# A minibinder against a protein-tyrosine-phosphatase

The starting design was a helical minibinder of 79 residues that lay against its target, a protein-tyrosine-phosphatase, mainly through helices 1 and 3.

Target sequence: MFDSILVVCVGNICRSPTGERLLKQVLPAKKVASAGVGALVGKPADAMATDVANKHDLSLEGHVAQQLTSALCRQYDLILVMEKEHIEAVCRIAPEVRGKTMLFGRWLEQQEIADPYRKSREAFEFVYSQLEQSAQKWVQVLSR

Starting design: GFDMSGLTPEVREIVEEMRELIRQLPPEYQPFFERIFEKYLPDASIERVILVNQILQAHIENFDPDAFERELEERLRRQ

In silico complex, binder last:
């Protein structure tokens, strides 16, 4: 039984904080956190990501970026990444977790979720939509 | 052969990924994995099949059937 999910991107400010909070909202009984393979340690969520999430009634308040480590990877049953190359980045940090590392967009036709950092609000809205649809698919799959 | 008709599409995807990984092993292990799939994966949840895949990935490079099945039984019992 999966009790814990770690959401991973690169900086831990744009994609993974939003993915974390979306999963927490739809899977409230599970432990959900996020981290980055090259995190902007100590930083809050990106301002544009925060604004877009707020528009959709999702708070990113209180987020603090943290660096992915092998110790952190071992604390979670499932690791969800944004892009296929992130699987390799996670495995370079913790080779033993490959089997529990999957795309966040796995059930949305294995869709990769591109980095919106320093791009338009429209890019951030598109990423939010991908994260939201993916989170809903995870709820459906885990409920079966 | 292992009957996949009772599995959800998502579970079937993971099973097929495991079969691709198993093809990297000597073919004399095919009957062993058929028995494993028939024993542990009928009507399997997504959580169970991901766990089996995790254990398979951990054992693939120096595969020992007895060690693999022991860990599988241990980990699945705790669920």
């Amino acid at each position: 039984m999966f009790d814990s999910i770690l959401v991973v991107c690169v900086g831990n400010i744009c994609r993974s904080p939003t993915g974390e909070r979306l999963l927490k909202q739809v899977l409230p009984a599970k432990k959900v956190a996020s981290a980055g393979v090259g995190a902007l340690v100590g930083k809050p969520a990106d301002a544009m990501a925060t604004d877009v999430a707020n528009k959709h009634d999702l708070s990113l308040e209180g987020h603090v970026a943290q660096q992915l480590t092998s110790a952190l990877c071992r604390q979670y049953d499932l690791i969800l990444v944004m892009e296929k190359e992130h699987i390799e980045a996670v495995c370079r940090i913790a080779p033993e977790v490959r089997g529990k590392t999957m795309l966040f967009g796995r059930w949305l036709e294995q869709q990769e979720i591109a980095d919106p950092y320093r791009k338009s609000r429209e890019a951030f809205e598109f990423v939010y939509s991908q994260l939201e649809q993916s989170a809903q698919k995870w709820v459906q799959v885990l409920s079966r | 052969g292992f009957d996949m008709s009772g599995l959800t599409p998502e579970v079937r995807e993971i099973v097929e990924e495991m079969r691709e990984l198993i093809r990297q092993l000597p073919p004399e292990y095919q009957p062993f994995f058929e028995r494993i799939f028939e024993k542990y994966l009928p009507d399997a949840s997504i959580e169970r099949v991901i766990l089996v895949n995790q254990i398979l990935q951990a054992h693939i490079e120096n595969f020992d059937p007895d060690a693999f099945e022991r860990e599988l039984e241990e980990r699945l019992r705790r669920q």

On binder helix 1, E13 and E17 formed salt bridges with target R106, and I14 rested on target W107. Binder E10 touched target W107 and V141 and paired with target R144, which also met binder loop residue T8. Along helix 3, binder I46, E47 and I50 covered a largely hydrophobic surface of target M1, F2, M102, W107, V141 and L142, while binder Q54 and Q57 lay along the target loop from R98 to K100.

All structures and binding effects were evaluated computationally, not measured. Each design was made by substitution in the template, meaning the best binder up to that point.

## Helices 1 and 3 at the target surface

The first design carried E17H, replacing a helix 1 glutamate that paired with target R106. It was classed as strongly reducing predicted affinity. The model found no reliable placement for this binder. Histidine is shorter and mostly uncharged, so losing the charge pair was a likely cause.

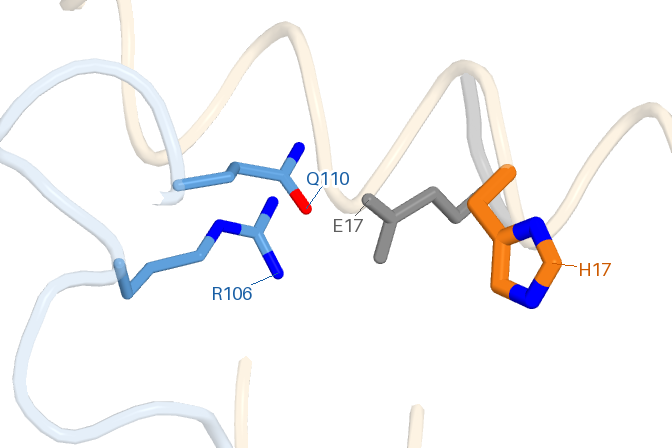
E17H laid onto the earlier design's pose, with the old side chain gray, the new one orange, and target R106 and Q110 blue. The close-ups each come from a single predicted structure, whose polar contacts are dashed; a bond that most other predictions lack is treated as absent in the text.

I46M changed the helix 3 isoleucine seated against target W107, V141 and L142. Judged against the template, its predicted effect on binding was about neutral, and it was not kept. Methionine touched the same residues, and binder N53 gained a hydrogen bond to the backbone of target G99. A flexible hydrophobic side chain apparently served about as well as the branched one.

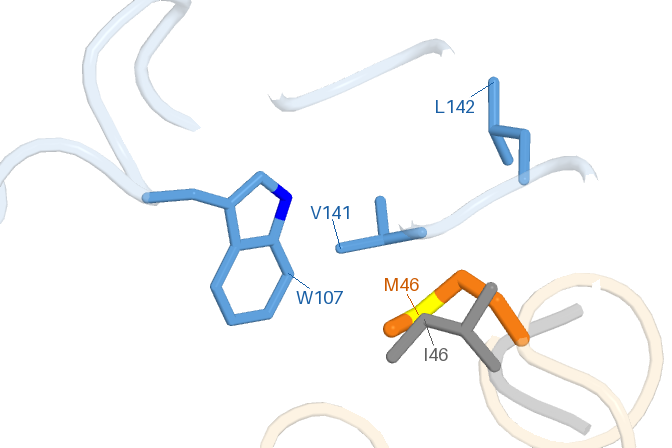
I46M with target W107, V141 and L142.

Further along helix 3, Q54Y replaced a glutamine lying against target G99 and K100. According to the structural model, it increased binding, and this design became the template. Tyrosine kept both contacts, perhaps covering the loop better with its broad ring. The bond from binder N53 to target G99 appeared too, although it had brought no clear benefit with I46M.

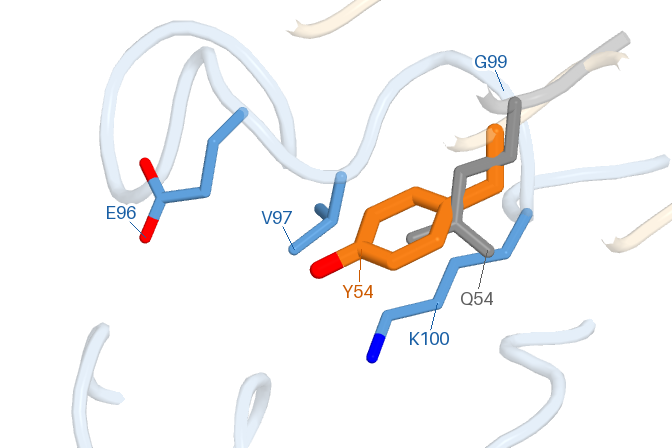
Q54Y with target E96, V97, G99 and K100.

E17Y put an aromatic ring in place of the glutamate bridged to target R106. Predicted binding moved sharply downward, and the template stood. No dependable bound arrangement emerged. As with histidine, the probable explanation was the missing negative charge opposite the arginine.

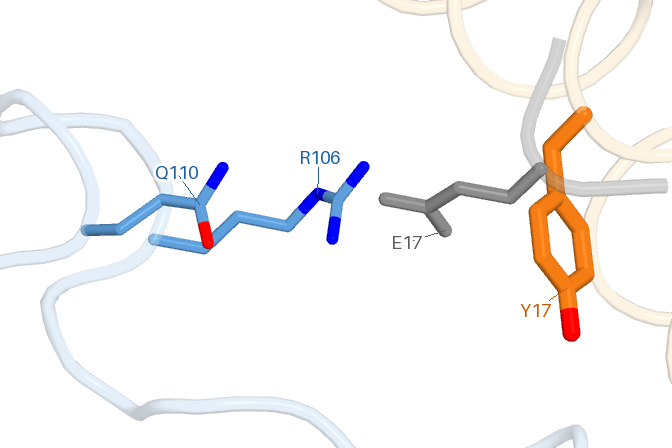
E17Y with target R106 and Q110.

The next design combined I46Y, at the contact with target W107, V141 and L142, and Q79W, at the binder's final residue, which touched target M1. The result was a large loss of predicted affinity, and neither was retained. The binder could not be placed with confidence. Tyrosine may have crowded the hydrophobic patch, but its effect could not be separated from that of the tryptophan.

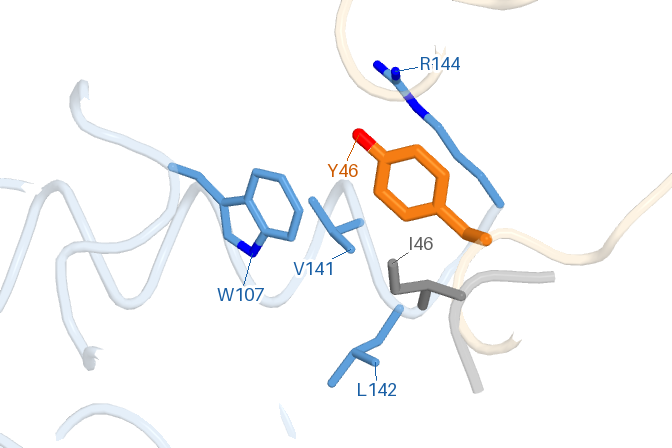
I46Y with target W107, V141, L142 and R144.

I46R and E47D altered neighbours on helix 3. Binder I46 sat on target W107, V141 and L142, while binder E47 touched target M1, F2 and L142, hydrogen-bonded to the F2 backbone and paired with target K30. Together the substitutions severely compromised predicted affinity and were dropped. The bound geometry was uncertain. A charge on the hydrophobic patch, an acid with shorter reach, or both could have been responsible.

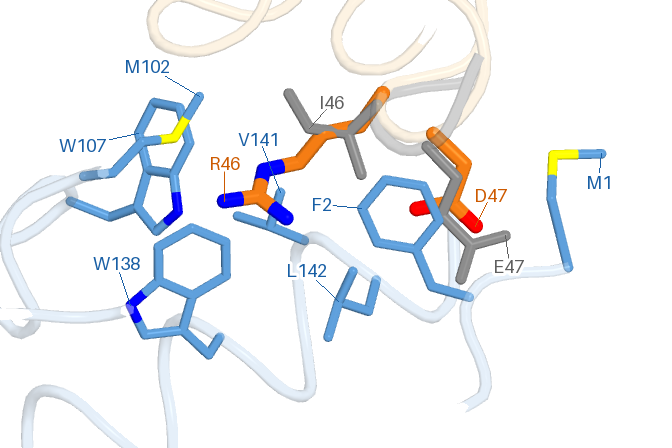
E47D and I46R laid onto the earlier design's pose, with target residues including F2, W107, V141 and L142.

## The flanks of helix 3

R48M replaced a binder arginine that only grazed target M1. The prediction classed it as roughly affinity-neutral, so R48 stayed. The new methionine settled against target M1 and binder I14 against target W107, while binder N53 lost its bond to target G99. These small changes may have offset one another.

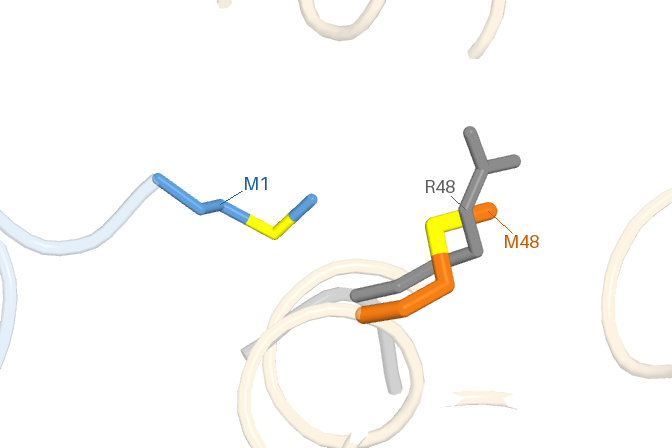
R48M with target M1.

A58K placed a long, positively charged side chain where alanine had made no consistent target contact. Its computed effect on binding was an improvement over the template, and it was carried forward with Q54Y. The lysine just reached target E96. Attraction between opposite charges was a plausible reason, though no salt bridge was seen.

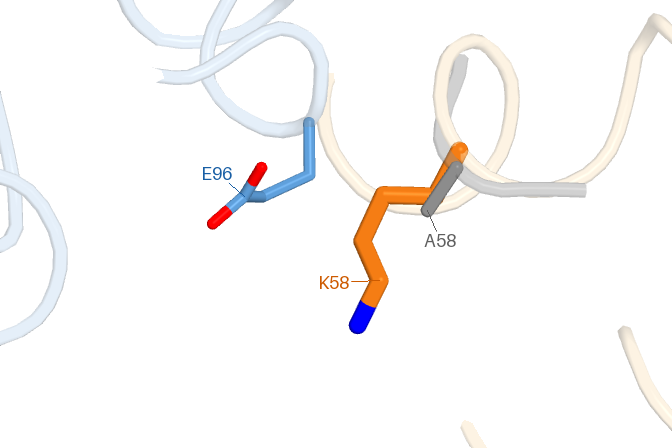
A58K with target E96.

## Around target R106, W107 and M102

I14E introduced an acid at a helix 1 position that lightly touched target M102, R106 and W107 in the template. In the model it greatly decreased binding, and I14 was retained. The glutamate formed a salt bridge with target R106, binder E47 gained a hydrogen bond to the backbone of target F2, and binder N53 lost its bond to target G99. The new pairing probably could not repay the cost of putting a charge in a hydrophobic spot close to binder E13 and E17.

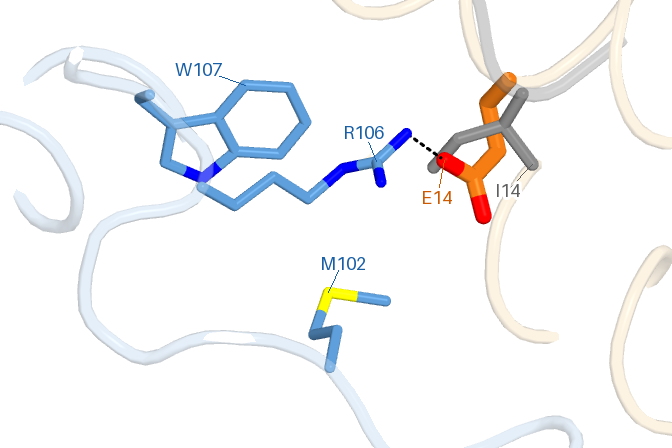
I14E with target M102, R106 and W107.

E17Q and I46L came together, one at the salt bridge to target R106 and the other at the contact with target W107, V141 and L142. The direction of predicted binding was steeply downward, leaving the template unchanged. Binder Q17 made a hydrogen bond to the arginine in place of the salt bridge, and binder L46 no longer reached target L142. Either the lost charge or the reduced packing could have contributed.

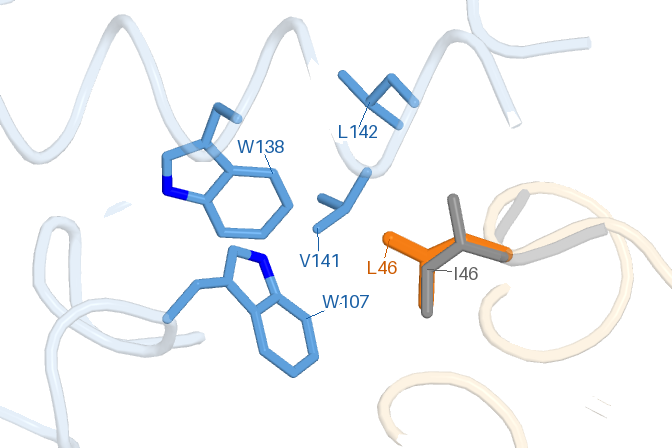
I46L with target W107, W138, V141 and L142.

V11A shortened a helix 1 residue that had no lasting contact with the target. The design showed a gain in predicted affinity and became the template. Alanine made no steady contact either, but binder I14 now rested on target W107. The smaller side chain may have helped indirectly by letting helix 1 settle.

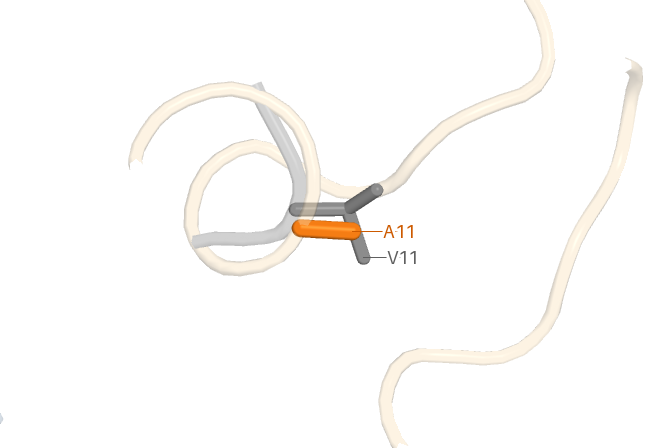
V11A, with no target residue close enough to be drawn.

I50L shifted the branch point of the helix 3 side chain lying on target F2 and M102. The substitution compromised predicted affinity and was set aside. Leucine kept both partners, but binder N53 lost its bond to target G99, binder Y54 its packing against target V97, and binder Q57 its packing against target R98. This suggested that the altered shape disturbed how helix 3 met the target loop.

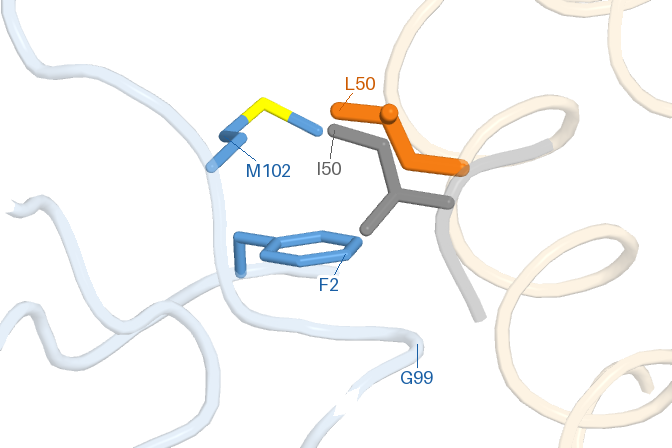
I50L with target F2, G99 and M102.

E17N exchanged the acidic partner of target R106 for a shorter, neutral amide. It was classed as affinity-reducing in the model, and E17 remained. Asparagine scarcely reached the arginine. Binder E47 gained a salt bridge with target K30 and binder L51 a contact with target M1, but these apparently did not make up for the lost charge pair.

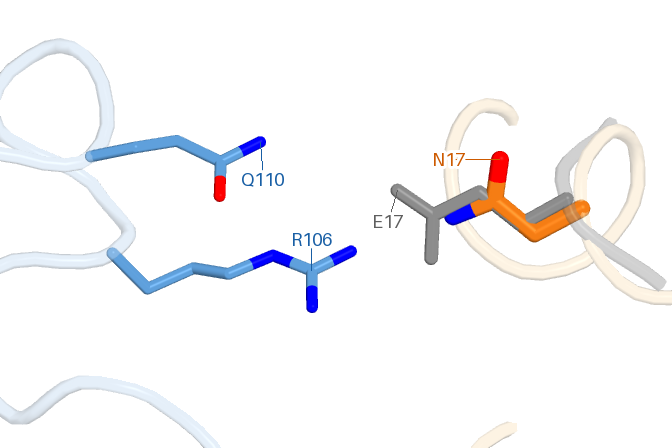
E17N with target R106 and Q110.

## Along helices 3 and 4

I55L in helix 3 and L76A in helix 4 changed residues with no persistent target contact. Relative to the template, predicted binding improved, and both were carried forward. Neither new residue engaged the target steadily, so the contacts did not explain the gain, and neither substitution could be credited alone.

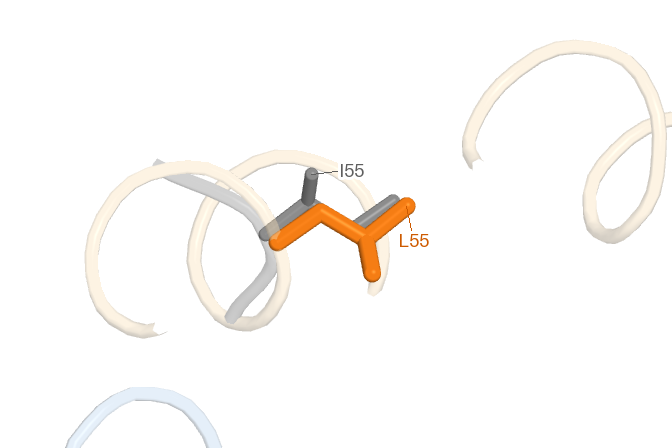
I55L, with no target residue close enough to be drawn.

Q57S trimmed the helix 3 glutamine that lay on target R98 and G99. According to the model, it left binding essentially unaffected, and it was not adopted. Serine only brushed target G99, which implied that the longer side chain's packing contributed little.

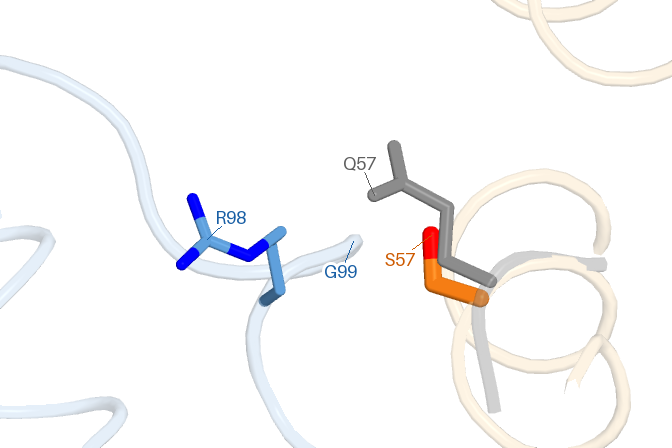
Q57S with target R98 and G99.

E47R reversed the charge of a residue touching target F2 and L142, and N53D, in the same design, replaced the asparagine bonded to the backbone of target G99. Predicted binding fell a long way, and both were discarded. The model gave no trustworthy pose. Arginine might have been repelled near target K30, and aspartate cannot donate a hydrogen bond as asparagine can, but neither change was tested alone.

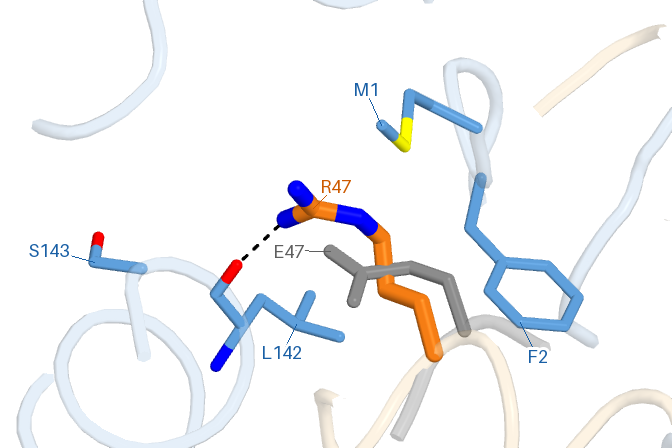
E47R with target M1, F2, L142 and S143.

I50L was tried again, now on the template containing I55L and L76A, where the isoleucine still lay on target F2 and M102. It gave a large loss of predicted affinity and was not kept. Leucine held the same partners, and binder Y54 gained contact with target G99. However, packing was lost between binder I14 and target M102, binder I46 and target W107, and binder E47 and target L142. Once more, leucine seemed to fit locally at the expense of contacts elsewhere.

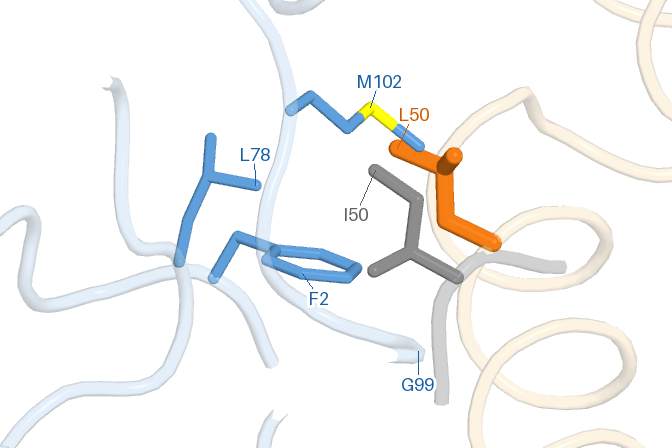
I50L with target F2, L78, G99 and M102.

## The whole interface

The best design carried V11A, Q54Y, I55L, A58K and L76A. Its predicted binding was far better than that of the starting design, and its interface was modelled with confidence.

Final design: GFDMSGLTPEAREIVEEMRELIRQLPPEYQPFFERIFEKYLPDASIERVILVNYLLQKHIENFDPDAFERELEERARRQ

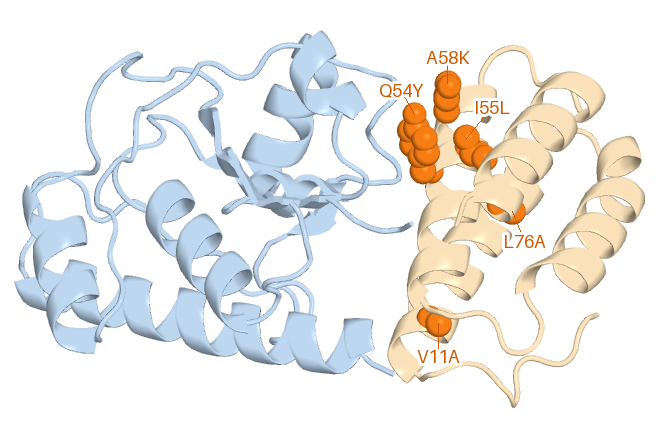
The final complex, with the target pale blue, the binder pale orange, and side chains that differ from the start shown as orange spheres.

On helix 1, the predictions favored glutamate at binder position 17, opposite target R106, and a hydrophobic residue at 14, against target M102 and W107. Binder E10 and E13 kept their salt bridges to target R144 and R106, respectively, but were never varied.

On helix 3, they favored isoleucine at binder position 50, over target F2 and M102, and isoleucine or methionine at 46, against target W107, V141 and L142. Tyrosine suited binder position 54, where it finished against target V97 and K100, and lysine suited 58, near target E96. Binder positions 48 and 57 tolerated the substitutions tried. Away from direct contact, V11A and the pairing of I55L with L76A were favored.

The changes to avoid, by these predictions, were removing the acid at binder position 17, adding one at 14, and putting leucine at 50. Tyrosine, arginine or leucine at 46, aspartate or arginine at 47, aspartate at 53 and tryptophan at 79 also warranted caution, although each was seen only alongside another substitution.